The target is a HEAT repeat domain-containing protein from the Pseudomonas aeruginosa group, possibly just one domain of it. Its site is mostly helical, with exposed hydrophobic side chains lying beside charged ones.

Target sequence: MRSVEKLTQYEPTPDVLSSVRSALSDTDELVRLVSAEALGDWKDLSSESLLDNLLKDPDWLVRGEAAISLEKIGSQKNNRNY

The starting design, a 93-residue minibinder: MSLAERVEELVEAEDPEEAAEELIEVIEEAKEEGDKETVEDVAYALMIGSTRAYRAGDVERRAAFKEASDVMQEVLAEMVGPEGPVELVRRHQ

Here is the predicted structure of the unmutated complex.
């Protein structure tokens, strides 16, 4: 997946979400980074545990993006879901 | 101009290969100053610039900045620790 640009401009269908979640395990750190960003932007609660695993990714940029995306997902989860 | 502000300019420079050499020099200067906050600010600026390059489809900048990214990761791990990138994000929320 050499060009993962502007994923969030697409509506997140089940097939798109499945593909992007799978891309979190791509060998290319840039693919992992963009995929993590997209899941956070879509506030995809189902990817929370996958993103937690990315907090220990060998690439520091991926770890940072996972943290951003988890904050986006967490703000939705914490906001009136006591 | 702070070292972090210099990084912000370099990641947008017209010649990314030349900018990458200067990025490494700035990272080493931040490390030599020994100030954790300066290292973190430099790292954050590089993180933002690198991810912007990918989102713009700028394959040349991504490739040119790869070595600087590796150097920054090592410096950040040494001076801040493995949680550094997560701490950077939370601090800049």
């Amino acid at each position: 997946m050499r060009s993962v640009e502007k994923l969030t401009q697409y509506e997140p269908t089940p097939d798109v979400l499945s593909s992007v979640r799978s891309a979190l395990s791509d060998t290319d750190e840039l693919v992992r980074l963009v995929s993590a960003e997209a899941l956070g932007d879509w506030k995809d609660l189902s990817s929370e545990s996958l993103l937690d695993n990315l907090l220990k990714d060998p690439d520091w940029l991926v770890r940072g993006e996972a943290a951003i995306s988890l904050e986006k997902i967490g703000s939705q989860k914490n906001n009136r879901n006591y | 101009m702070s070292l972090a502000e210099r990084v912000e300019e370099l990641v947008e420079a017209e010649d990314p290969e030349e900018a990458a050499e200067e990025l490494i020099e700035v990272i080493e200067e931040a490390k030599e100053e020994g100030d954790k906050e300066t290292v973190e600010d430099v790292a954050y600026a590089l993180m933002i610039g690198s991810t912007r390059a990918y989102r713009a489809g700028d394959v040349e900048r991504r490739a040119a900045f790869k070595e600087a990214s590796d150097v920054m990761q090592e410096v950040l791990a040494e001076m801040v620790g493995p949680e550094g990138p997560v701490e950077l994000v939370r601090r800049h929320q």

Binder helices 3, 4 and 5 face the site, and several of their residues gather around the target's W60. Every structure and binding effect described here is computed, not measured. Each step mutates the parent sequence, meaning the best binder so far.

How does A43R affect binding to the target?

Prediction: Unfavourably; binding suffers. The small helix 3 alanine rests against target W60, and with arginine no reliable complex emerges. A long, charged side chain probably does not fit there.

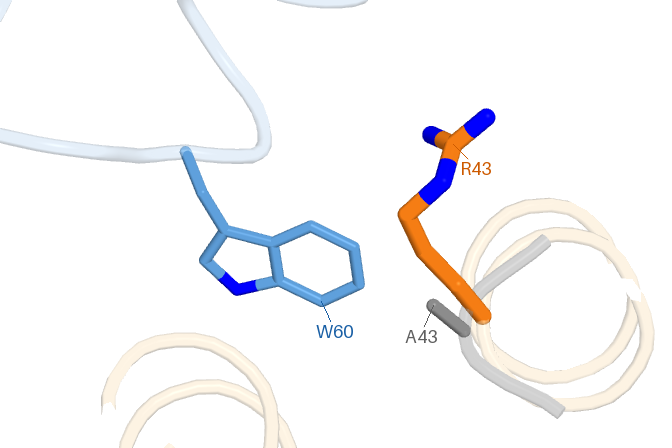
A43R overlaid on the parent's pose near target W60, with the old side chain gray, the new one orange and target residues blue. Dashes in these pictures mark polar contacts in a single prediction; a bond that most other predictions lack is treated as absent in the text.

Is T51D+L76T expected to enhance or reduce affinity?

Prediction: Expected to reduce it. In the parent, T51 on helix 3 grazes target L33, and L76 on helix 4 lies against target W60. The variant's placement is uncertain, and either the added negative charge or the lost leucine could be responsible.

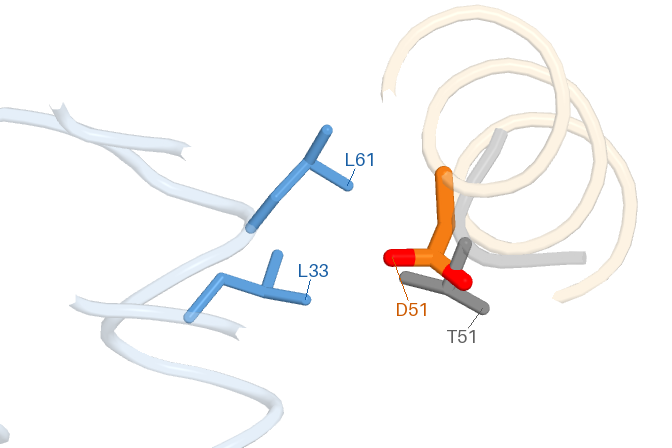
T51D with target L33 and L61.

After L76H+R90H, how well does this binder bind?

Prediction: Probably less well than before, with no dependable pose. Binder R90, on helix 5, has no lasting target contact, so suspicion falls on the polar histidine replacing leucine beside target W60, though the two mutations are not separated.

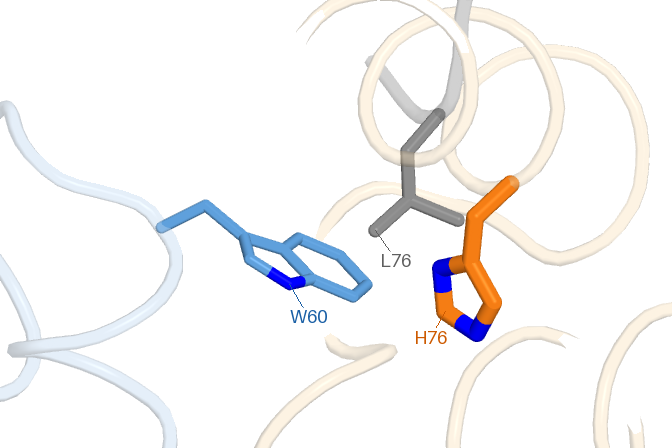
L76H with target W60.

What effect does M72I have on binding?

Prediction: Unfavourable; binding weakens. This helix 4 methionine also leans on target W60, and isoleucine leaves the docking in doubt. Both are hydrophobic, so shape is the likely issue: isoleucine is shorter and branches next to the backbone.

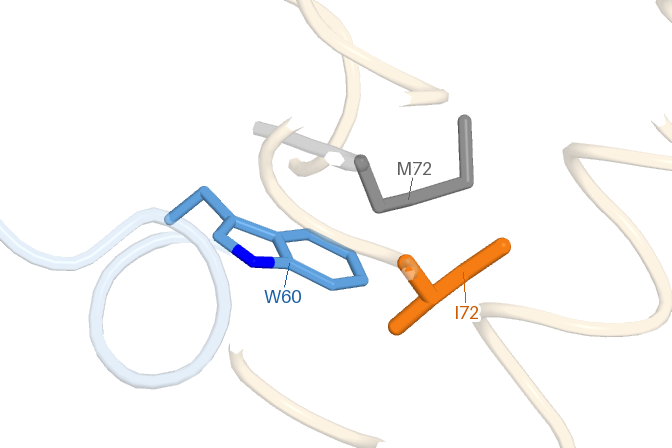
M72I with target W60.

Should Y54R raise or lower affinity?

Prediction: Expected to raise it greatly. On helix 3, tyrosine lies against target L30 and V34. Arginine instead touches target L33 and forms salt bridges with target E37 and E65, while binder V86 gains contact with target R63. Pairing a positive charge with two glutamates plausibly explains the gain. Y54R joins the parent sequence.

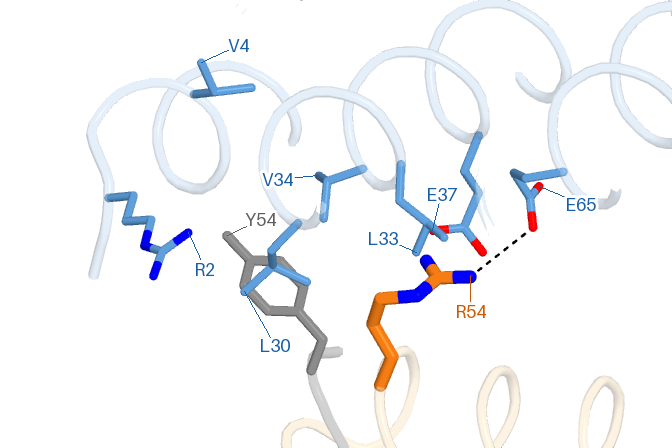
Y54R with target residues including L30, L33, V34, E37 and E65.

With P85L, how well does the binder hold the target?

Prediction: Probably less well. The helix 5 proline touches target W60 and R63, whereas leucine keeps only W60. Binder P82 trades its backbone hydrogen bond to target R63 for packing, and binder V86 loses that residue. The larger side chain seems to unsettle this edge, despite a new hydrogen bond from binder Q73 to the backbone of target P58.

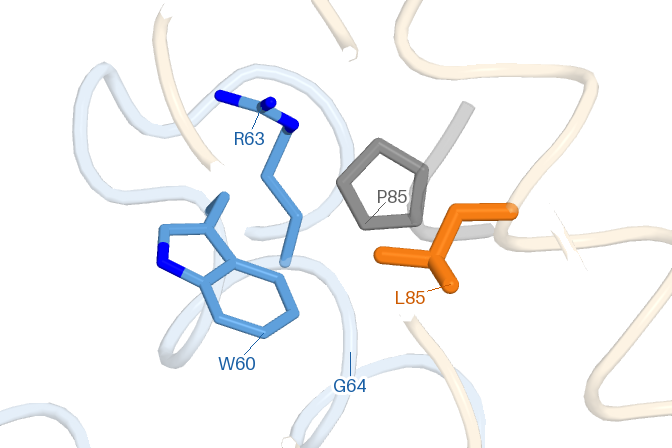
P85L with target W60, R63 and G64.

How does binding respond to R54M+M72I?

Prediction: Very unfavourably, and the pose shifts. Methionine touches target E29, L30, L33 and L61 but cannot make arginine's salt bridges, and binder R55 loses its bridge to target D41 while gaining one to E65. Binder I72 still reaches target W60. Lost charge pairing probably matters, though M72I is also unfavourable alone.

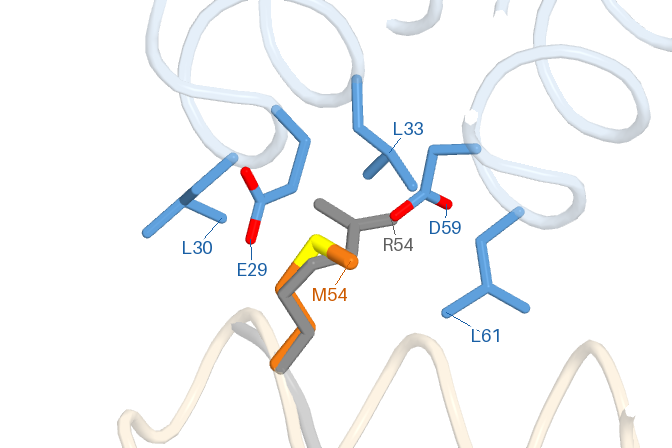
R54M with target E29, L30, L33, D59 and L61, the old binder overlaid on the new pose.

Is L46F+R54T likely to enhance or reduce affinity?

Prediction: Expected to reduce it. At binder position 46, on helix 3, phenylalanine contacts target W60 as leucine does. Threonine at 54 touches target L33 and V34 but gives up the bridges to E37 and E65. That loss is the likelier cause, although L46F may contribute.

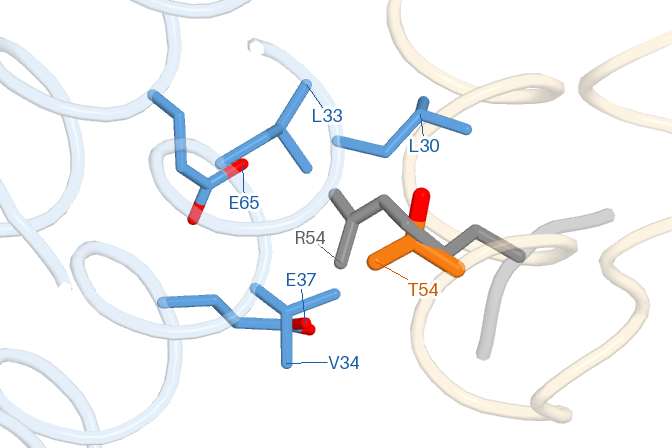
R54T with target L30, L33, V34, E37 and E65.

After V89T, how well does this binder bind?

Prediction: Probably far less well, with no trustworthy pose. The helix 5 valine covers target G64, A67 and I68. Threonine has nearly the same shape but replaces a methyl with a hydroxyl, which suggests that this patch needs a nonpolar partner.

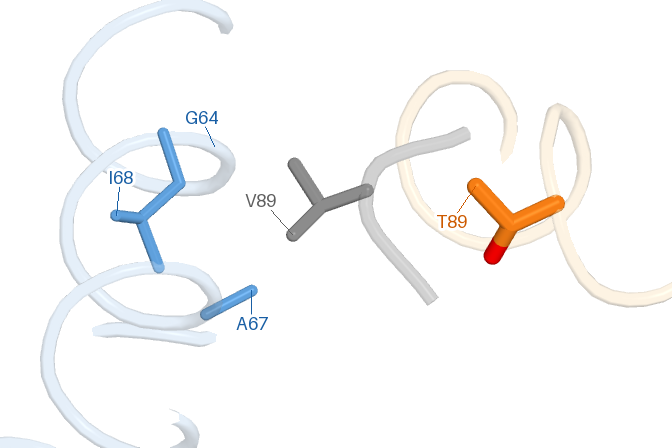
V89T overlaid on the parent's pose, with target G64, A67 and I68.

What does Q73I do to binding?

Prediction: Binding suffers badly. From helix 4, glutamine both lies against target W60 and hydrogen-bonds to its backbone. Isoleucine cannot supply that bond, which may be why the variant finds no clear placement.

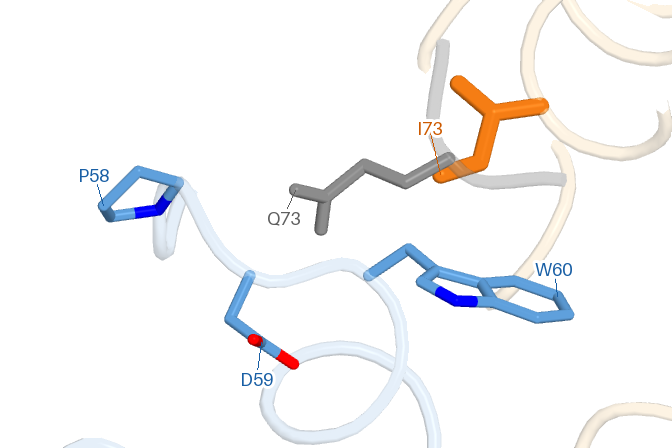
Q73I with target P58, D59 and W60.

Should M47I+R62S strengthen or weaken affinity?

Prediction: Expected to weaken it sharply. Binder M47, on helix 3, spans target W60, L61 and G64, while binder R62, on helix 4, touches target L30. Both replacements have less reach and may leave gaps, but without a reliable pose the cause stays open.

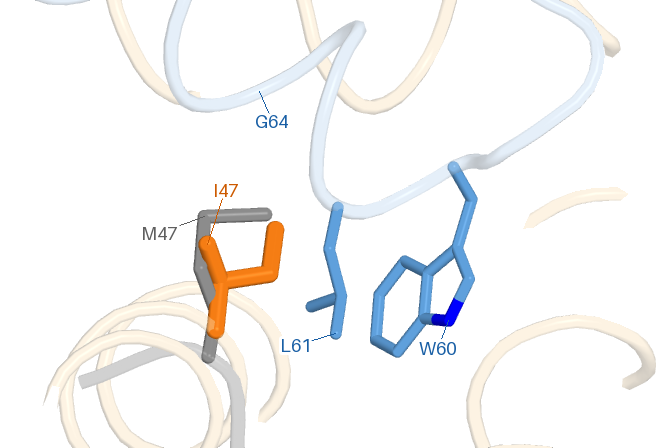
M47I with target W60, L61 and G64.

With M47F+T51R, how well does the binder hold the target?

Prediction: Probably far better than before. Phenylalanine keeps methionine's contacts with target W60, L61 and G64 and adds I68. Threonine only brushes target E37 and E65, whereas arginine lies along target E65 and I68 and forms a salt bridge with E65, albeit near the target's positive K72. Fuller packing and charge pairing may both help. The two mutations enter the parent sequence together.

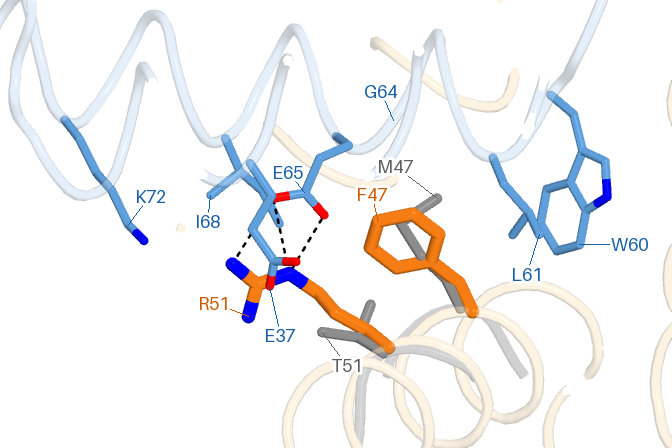
M47F+T51R with target E37, W60, L61, G64, E65, I68 and K72.

How does R55S+P85A affect binding?

Prediction: Unfavourably. Binder R55, on helix 3, forms salt bridges with target E37 and D41, while serine hardly reaches E37. Binder R62 also loses a bridge to target E5. Alanine at 85 keeps proline's contact with target W60, so the missing charge pairs are the more apparent explanation.

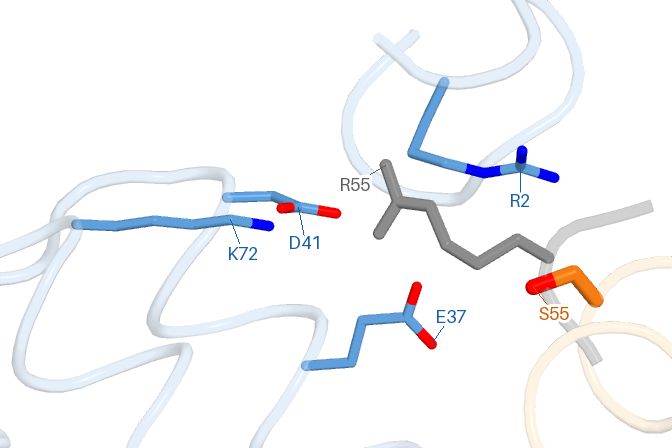
R55S with target R2, E37, D41 and K72.

Is K66E expected to enhance or reduce affinity?

Prediction: Expected to do neither. The helix 4 lysine pairs with target E29, and glutamate makes no lasting contact. This salt bridge evidently adds little, perhaps because water competes for it. The parent keeps K66.

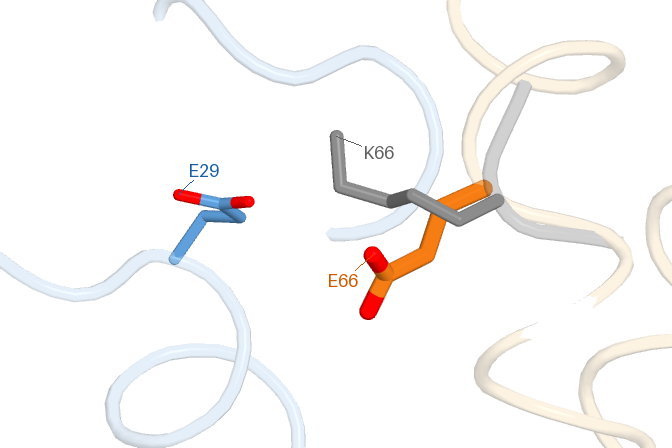
K66E with target E29.

After S69V+L76W, how well does this binder bind?

Prediction: Probably much less well. On helix 4, valine touches target W60 and L61 but lacks serine's hydrogen bonds to W60. Unlike leucine, tryptophan at 76 misses target W60 and only skims R63. Either change could spoil the close fit around the target's indole ring.

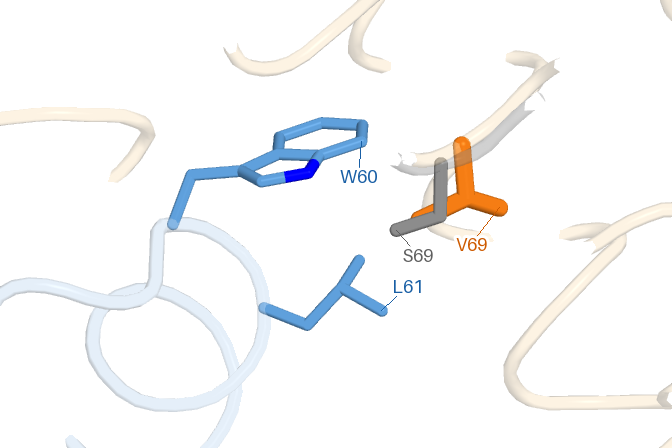
S69V with target W60 and L61.

What effect does R51D+R62A have on binding?

Prediction: Strongly unfavourable. Aspartate replaces the salt bridge to target E65 with a negative charge close to target E37 and E65. Alanine gives up binder R62's bridge to target E5 and its contact with L30. Repulsion and lost attraction probably combine.

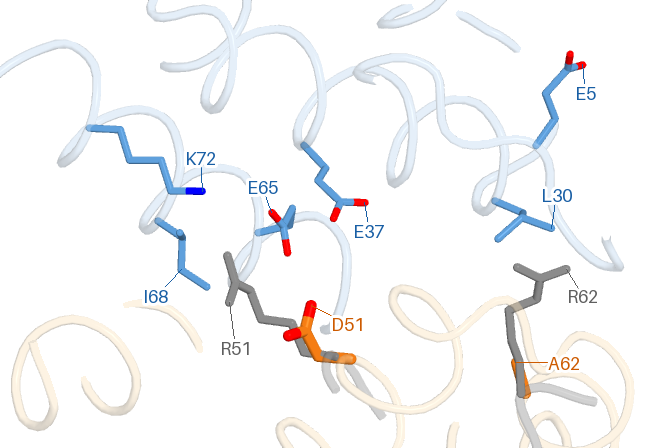
R51D+R62A with target E5, L30, E37, E65, I68 and K72.

Should R51V+Q73R raise or lower affinity?

Prediction: Expected to lower it greatly, with the pose unresolved. Valine cannot pair with target E65, and arginine may be too long to reproduce glutamine's hydrogen bond to the target's W60 backbone. Their separate effects are unknown.

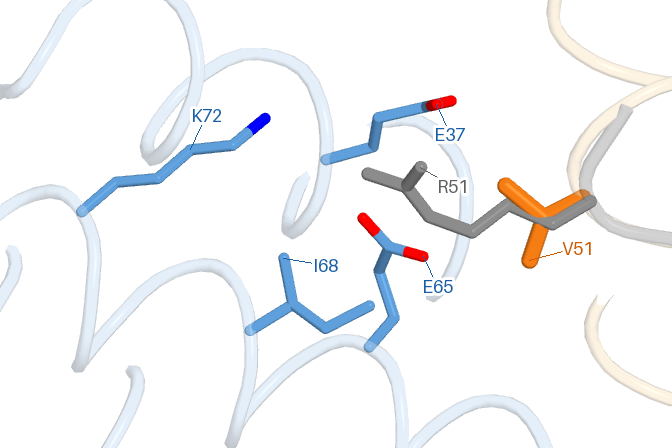
R51V overlaid on the parent's pose, with target E37, E65, I68 and K72.

The best design overall carries M47F+T51R+Y54R. It has a confidently modelled interface and is predicted to bind far better than the starting design.

Final sequence: MSLAERVEELVEAEDPEEAAEELIEVIEEAKEEGDKETVEDVAYALFIGSRRARRAGDVERRAAFKEASDVMQEVLAEMVGPEGPVELVRRHQ

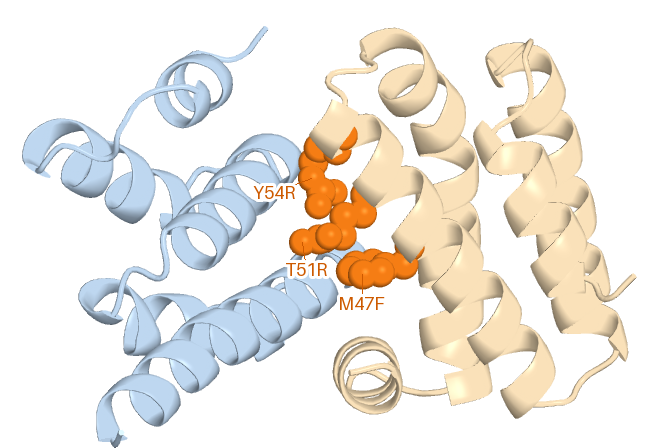
The final complex, with the target pale blue, the binder pale orange and side chains that differ from the start as orange spheres.

The predictions favour a closely fitted pocket around target W60. Binder A43, L46, F47, M72, L76 and P85 supply its nonpolar lining, while S69 and Q73 provide hydrogen bonds. Position 43 appears to need a small side chain, 72 prefers methionine to isoleucine, and 85 prefers proline to leucine. Nearby, binder F47 and V89 cover the target's G64 and I68, where even a threonine at 89 is strongly disfavoured.

Facing the target's acidic E37, D41 and E65, the predictions favour arginines at binder positions 51, 54 and 55. The evidence is cleanest for 54, since 51 and 55 change only alongside other mutations. The same caution applies to keeping binder R62, whereas the salt bridge from K66 looks dispensable. The changes to avoid are negative charge at 51, removal of these arginines, added bulk or polarity in the pocket's nonpolar lining, and loss of the hydrogen bonds to target W60.